Side-chain swaps in a nanobody designed against the exodeoxyribonuclease 7 small subunit

The target was the exodeoxyribonuclease 7 small subunit from Phoenicibacter congonensis: MAEEKETKTFNELYASLEEVINKLEAGNLELEQSLNEYSKGVKIVAELQSKLDASEVMIKELAGEIDKDTDSGSSTISHS

The starting binder was this nanobody, numbered sequentially: EVQLVESGGGLVQAGGSLRLSCVASGINIDDDVLAWYRQPPGNERDWVATIGDYTIDYADSVKGRFTVSRDNAKNTLYLQMNSLEPEDTATYYCWDYLNRIWGQGTLVTVSS

Predicted starting complex, target first:
Amino acid sequence: MAEEKETKTFNELYASLEEVINKLEAGNLELEQSLNEYSKGVKIVAELQSKLDASEVMIKELAGEIDKDTDSGSSTISHS
Amino acid sequence: EVQLVESGGGLVQAGGSLRLSCVASGINIDDDVLAWYRQPPGNERDWVATIGDYTIDYADSVKGRFTVSRDNAKNTLYLQMNSLEPEDTATYYCWDYLNRIWGQGTLVTVSS
Repeated sequence: MAEEKETKTFNELYASLEEVINKLEAGNLELEQSLNEYSKGVKIVAELQSKLDASEVMIKELAGEIDKDTDSGSSTISHS
Repeated sequence: EVQLVESGGGLVQAGGSLRLSCVASGINIDDDVLAWYRQPPGNERDWVATIGDYTIDYADSVKGRFTVSRDNAKNTLYLQMNSLEPEDTATYYCWDYLNRIWGQGTLVTVSS
């Protein structure tokens, strides 16, 4: 019953957004085509935001596990 | 003006099923990016599922049990919830990423 559509990863969505931006920046589109590409881009950004929201939930759970493990501090670990 | 109205919440026993509805007005849901979130009692609002042009995604905690879908004729977003667990107890909200609008929420209580 429920059909699982092929869903894009964050990186695939980001690549799709780059394609939209490249088309708009090229300056070859007529007005109607440009509005359609812009609308497509806005939807891709929304879907990217959704993936970030999902990752934020996972990151908060992981951060909670680390804090629970004694607040050992980690300033020396995260230097790059 | 854009409005989202959830319904279908209620009390259900563990292992049961519910279907939530989110009726939209002022938009066409096929041209939108929509999500379900839930807020367990005393906790933050957490992402559950998203449906858009490229994405149908589920939180790991609900994958395989919940299905998000859209009905264009009724301009309605659905969340089919199967194999419900007490941990699914929450107020469920629909969210519109393009218009940045929440619904009012519908309460789901899953008893053991």

All structures and binding effects were computed rather than measured, and may be mistaken.

The first mutant, I29V, shortened a CDR1 residue that had no stable contact with the target. It was predicted to bind better than the starting design and became the reference, the best design so far, on which further swaps were made. Binder Val29 had no stable contact either, so the contacts did not explain the gain.

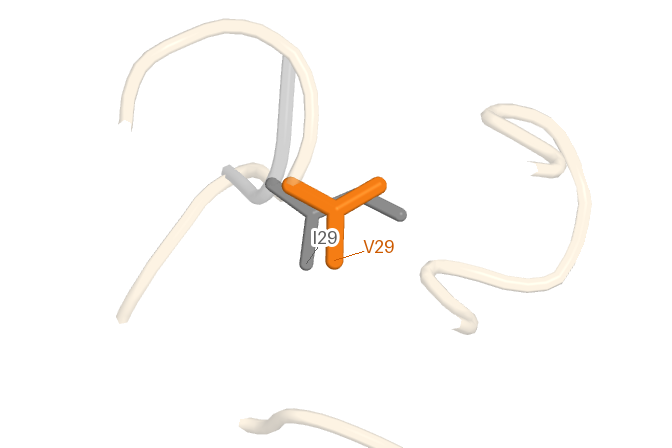
I29V, with the old binder overlaid on the new pose, the old side chain gray and the new orange; target residues, otherwise blue, are too distant to appear. The close-ups each come from a single predicted structure, whose polar contacts are dashed; the description keeps to bonds found in a majority of the models.

D53N+T55D altered two CDR2 residues that hydrogen-bonded to target Glu47; binder Asp53 also formed a salt bridge with target Lys43. Predicted engagement was greatly reduced. The new Asp55 reached target Thr7 and Lys51 but no longer bonded to Glu47, and the backbone bond between binder Tyr54 and target Lys8 disappeared. An added acid near target Glu47 may have been unfavorable, although neither swap was isolated.

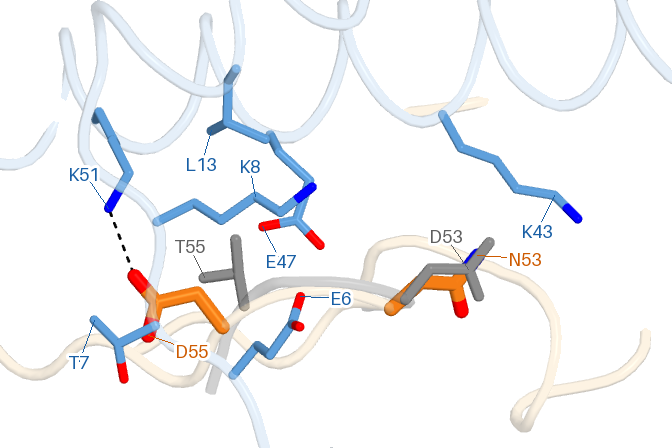
D53N+T55D with target Thr7, Lys8, Lys43, Glu47 and Lys51.

T50Y+Y97F replaced binder Thr50, which hydrogen-bonded to target Ser50, and binder Tyr97, which lay against target Ala46, Gln49 and Ser50 and bonded to target Asp53. Computed affinity sank far below the reference, and no reliable binding arrangement emerged. Crowding at binder position 50, loss of the Tyr97 hydroxyl, or both could have been responsible.

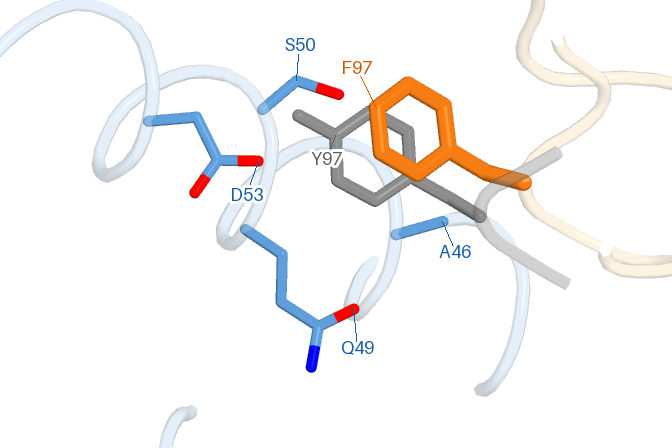
Y97F with target Ala46, Gln49, Ser50 and Asp53.

W95T removed a CDR3 tryptophan that made no consistent target contact. The swap was expected to weaken binding. The binder shifted, losing the hydrogen bond from its Tyr37 to target Asp53 and the salt bridges from its Glu44 and Asp46 to target Lys60. The large ring may have supported the binding face indirectly.

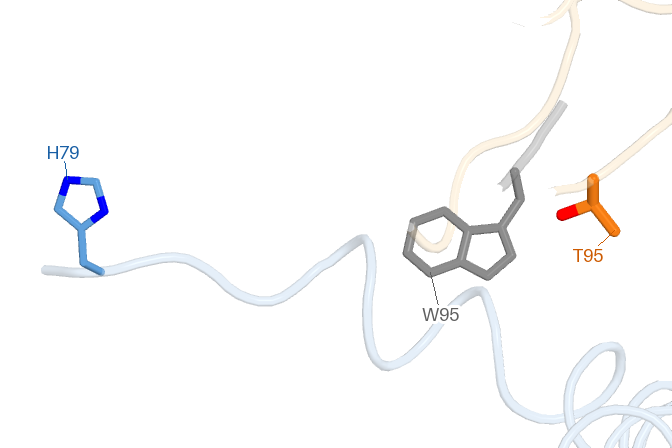
W95T with target His79.

T50S took a methyl group from the binder threonine that touched and hydrogen-bonded to target Ser50. The modelled complex showed essentially unchanged binding, and the swap was not kept. The binder moved, its new serine only grazed target Ser50, and its Thr55 and Tyr97 gained packing. The hydrogen bond therefore seemed dispensable or readily compensated.

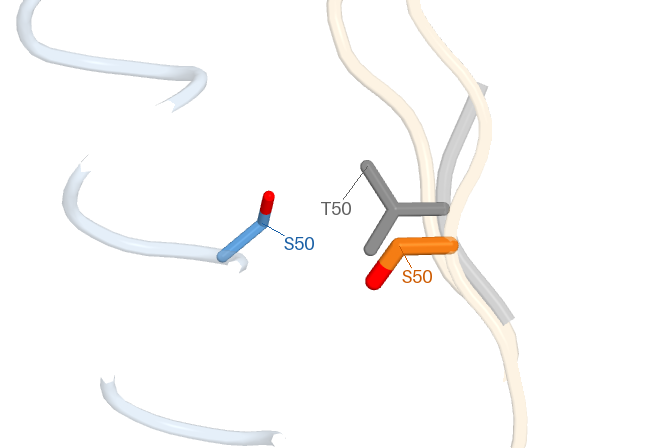
T50S with target Ser50.

T50Y+G52I enlarged binder Thr50, the partner of target Ser50, and binder Gly52, which lightly touched target Glu47. The prediction classed the pair as strongly affinity-reducing. The binder could not be placed with confidence. Both mutants containing T50Y had now behaved this way, suggesting limited room there, although each carried a second swap.

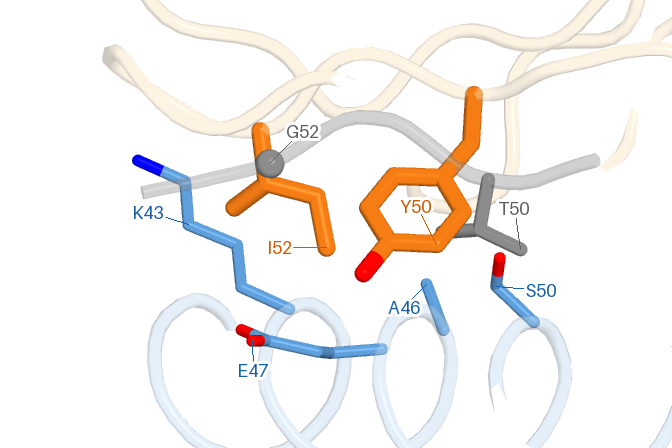
T50Y+G52I with target Lys43, Ala46, Glu47 and Ser50.

D31R reversed the charge of a CDR1 residue that brushed target Lys43. Given this swap, the binder was predicted to bind about as well as the reference, which was retained. The arginine's contact with that lysine was just as marginal, probably too slight for charge to matter.

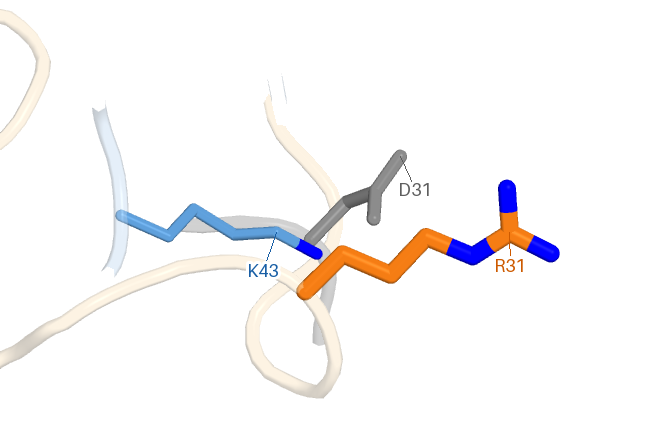
D31R with target Lys43.

R100L replaced a CDR3 arginine with no persistent target contact. Computed engagement was comparable to the reference, and the swap was not carried forward. The leucine also stayed clear of the target, consistent with a position outside the interface.

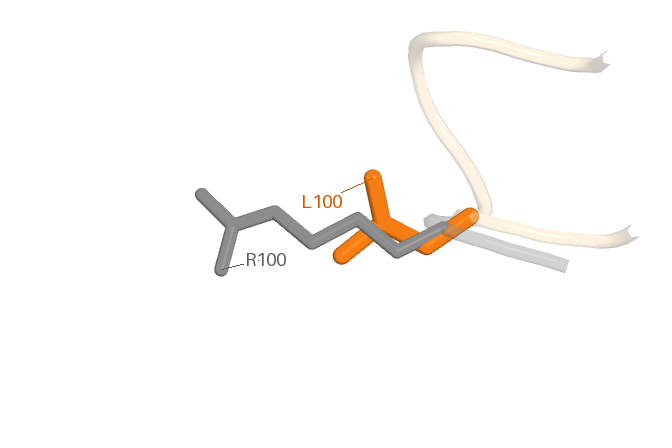
R100L, with no target residue near enough to draw.

L98N put a polar amide in place of the CDR3 leucine that rested on target Val42 and Lys43. Predicted affinity fell far below the reference. The asparagine only skimmed target Lys43 and Ala46, the binder shifted, and its Val33 lost contact with target Lys43. The valine and the lysine's hydrocarbon stem probably needed a nonpolar partner.

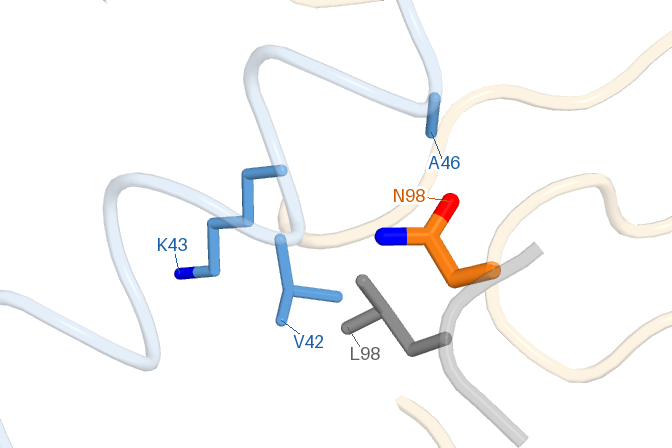
L98N with target Val42, Lys43 and Ala46.

Y97A removed the binder side chain that covered target Ala46, Gln49 and Ser50 and hydrogen-bonded to target Asp53. This was expected to make the nanobody a weaker binder. The alanine kept only a faint contact with target Ala46, apparently being too short to supply the ring's packing and lacking its hydroxyl.

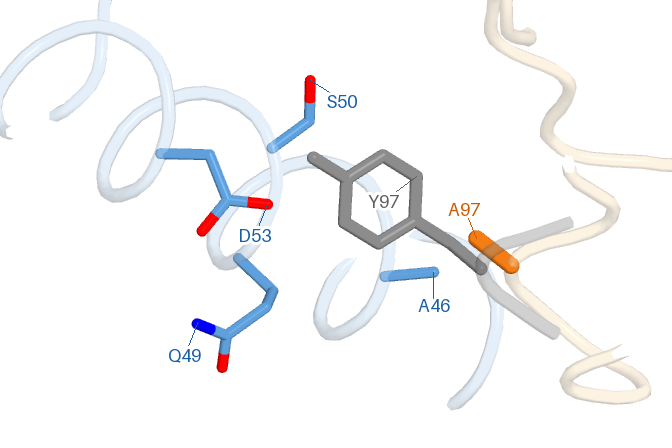
Y97A with target Ala46, Gln49, Ser50 and Asp53.

L98D introduced an acid where binder Leu98 met target Val42 and Lys43. The modelled complex showed severely impaired binding. The aspartate formed a salt bridge with target Lys43, as did binder Asp32, but the leucine's packing was gone and the binder moved. As with L98N, lost nonpolar contact was the likely cause, and new charge pairs did not make up for it.

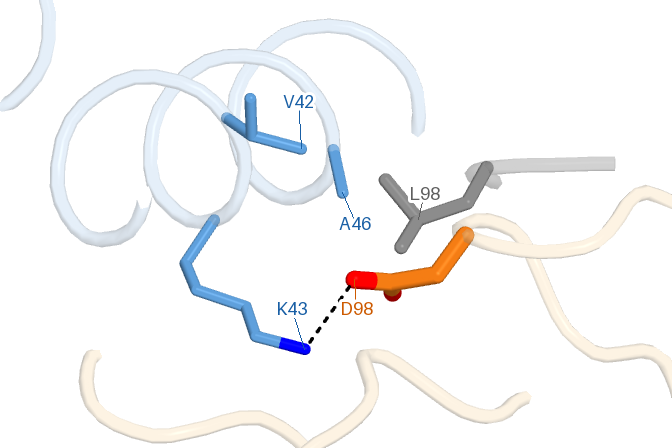
L98D with target Val42, Lys43 and Ala46.

D53S neutralized binder Asp53, which paired with target Lys43 and bonded through its backbone to the like-charged target Glu47. The swap was computed to be roughly affinity-neutral and was not kept. The serine preserved the backbone bond. Losing the salt bridge may have been offset by relief of repulsion and by new contacts from binder Asp31 and Thr55.

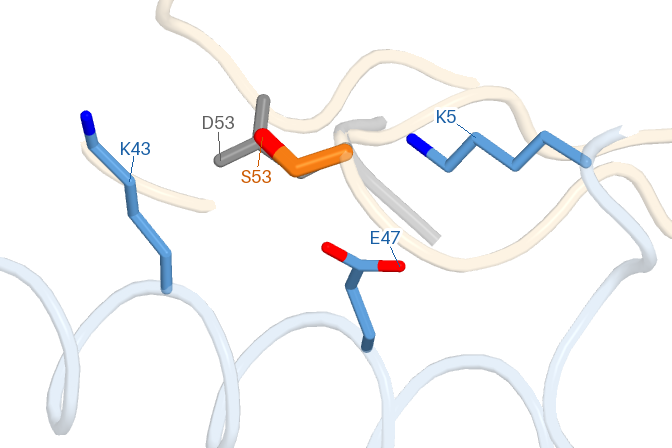
D53S with target Lys5, Lys43 and Glu47.

G52N+D53W added bulk at binder Gly52, beside target Glu47, and at binder Asp53, which contacted target Lys43 and Glu47. The mutant was predicted to bind far worse, and no dependable model of the complex resulted. Because serine had been tolerated at binder position 53, crowding or loss of glycine's backbone freedom seemed likelier than lost charge.

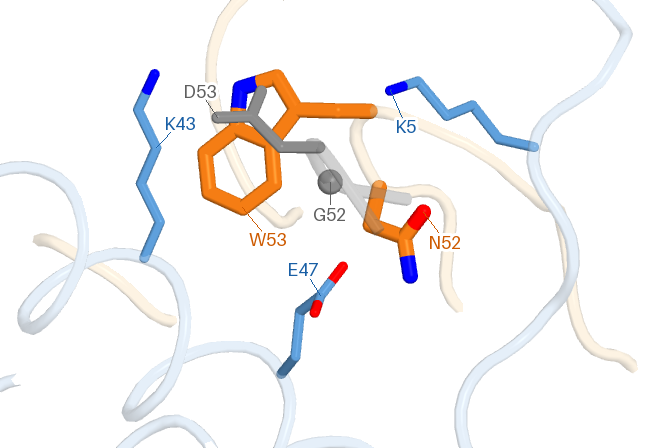
G52N+D53W with target Lys5, Lys43 and Glu47.

D57E+R100P lengthened the CDR2 acid paired with target Lys51 and replaced the noncontacting binder Arg100. Predicted engagement was reduced. The glutamate kept the salt bridge and touched target Thr7, while the binder shifted. Either the longer reach or proline's constraint on CDR3 could have explained the decline.

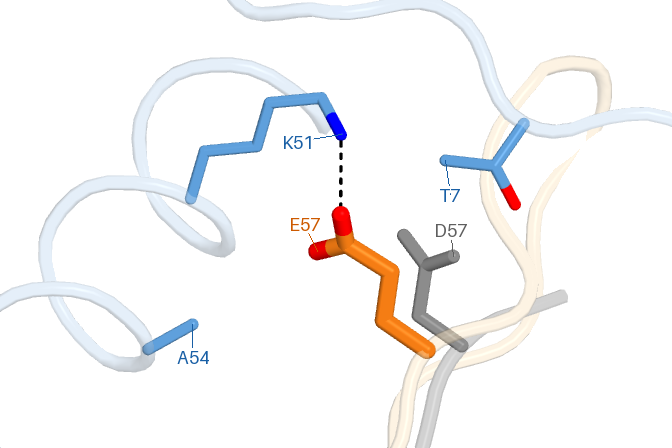
D57E with target Thr7, Lys51 and Ala54.

Y54R+N99A changed binder Tyr54, which lay against target Lys8, Leu13 and Glu47, and binder Asn99, which had no stable contact. Computed affinity rose above the reference, and this mutant took its place. The new Arg54 kept that packing on target Lys8 and Leu13 and the backbone bonds to Lys8 and Glu47. It also reached target Ile44 and Lys40 and formed a salt bridge with Glu47. In the shifted complex, binder Asp57 gained a hydrogen bond to target Thr7. The new charge pair plausibly outweighed repulsion from target Lys40, but a contribution from binder Ala99, which remained off the interface, could not be excluded.

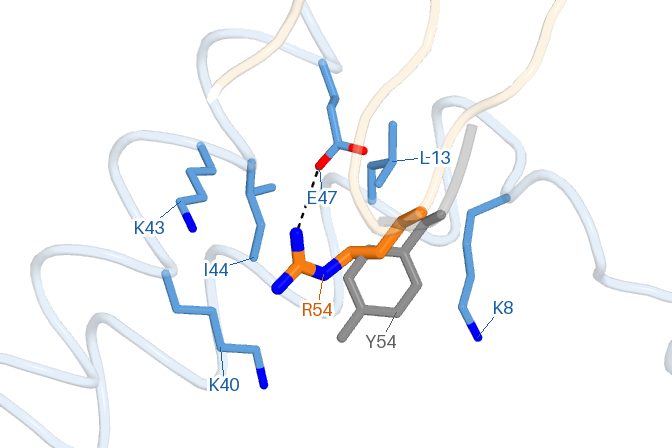
Y54R with target Lys8, Leu13, Lys40, Ile44 and Glu47.

D57G removed the binder side chain that bonded to target Thr7 and paired with target Lys51. The swap was expected to weaken binding greatly relative to the new reference. Glycine made neither contact, the binder moved, and its Thr55 lost its bonds to target Glu47. The aspartate probably anchored CDR2, which glycine may also have loosened.

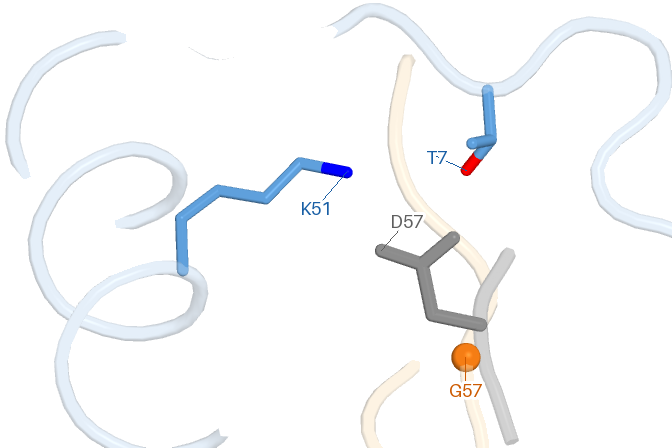
D57G with target Thr7 and Lys51.

V33R replaced the CDR1 valine nestled against target Lys43, Ala46 and Glu47. Following the swap, predicted binding was severely impaired, and the binder had no well-defined position. A long, charged side chain probably could not fit this close to the target helix.

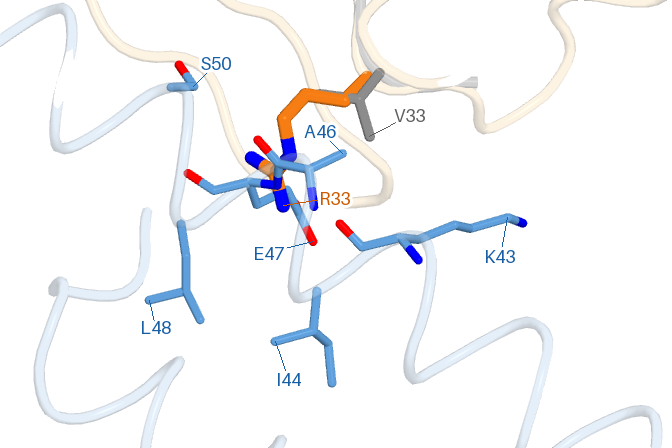
V33R overlaid on the earlier design's pose, with target Lys43, Ile44, Ala46 and Glu47.

T55I exchanged a CDR2 threonine that touched and hydrogen-bonded to target Glu47 for a nonpolar residue. The mutant was predicted to bind better and became the reference. The isoleucine gave up those hydrogen bonds but packed against target Leu13 as well as Glu47. Nonpolar contact appeared more valuable here, in keeping with the poor result for the pair containing T55D.

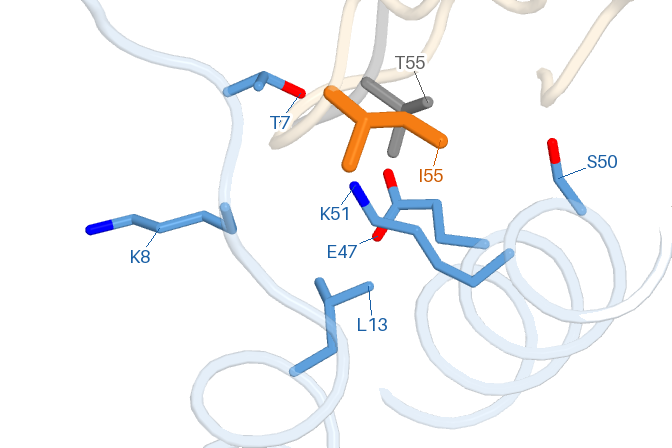
T55I with target Thr7, Lys8, Leu13, Glu47 and Lys51.

V33K placed lysine where binder Val33 contacted target Lys43, Ala46 and Glu47. Computed engagement was greatly reduced, with no trustworthy arrangement of the complex. As with arginine, the site seemed unable to accept a long, positive side chain despite the nearby target Glu47.

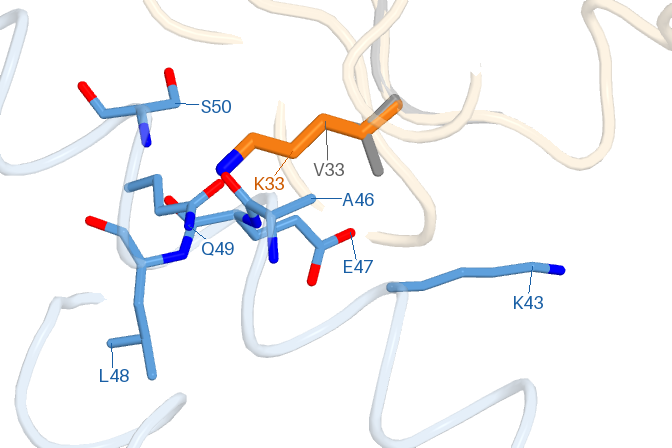
V33K overlaid on the earlier design's pose, with target Lys43, Ala46, Glu47 and Ser50.

The best design, I29V+Y54R+T55I+N99A, had a confidently modelled interface and was predicted to bind far better than the start: EVQLVESGGGLVQAGGSLRLSCVASGINVDDDVLAWYRQPPGNERDWVATIGDRIIDYADSVKGRFTVSRDNAKNTLYLQMNSLEPEDTATYYCWDYLARIWGQGTLVTVSS

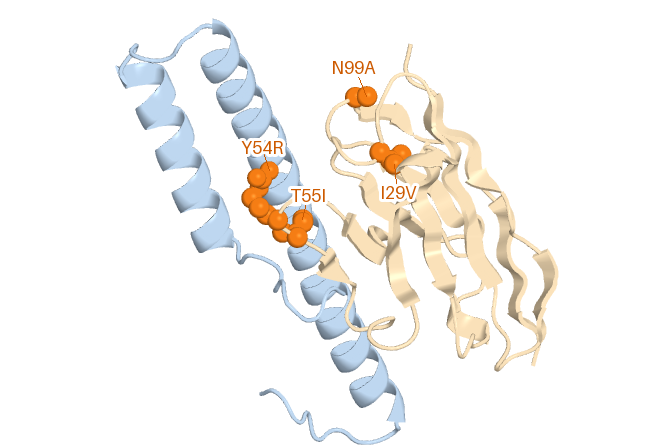
The final complex, with the target pale blue, the binder pale orange and side chains differing from the start as orange spheres.

Overall, the predictions favored nonpolar packing along the target helix around Val42 to Ser50, supplied by a compact valine at binder position 33, leucine at 98 and tyrosine at 97, whose hydroxyl reached target Asp53. In CDR2 they favored isoleucine at 55 against target Leu13, aspartate at 57 facing target Thr7 and Lys51, and arginine at 54 paired with target Glu47, though that arginine was tested only alongside N99A. Binder Tyr37, Asp46 and Trp47 provided framework contacts but were never varied, while binder Val29 and Trp95 were preferred without stable contacts. Binder positions 31, 50, 53 and 100 each tolerated a single swap. The predictions argued against long, positive side chains at binder position 33, polar ones at 98 and truncation at 57, 95 or 97, and, on the evidence of paired swaps only, against added bulk at 50, 52 and 53.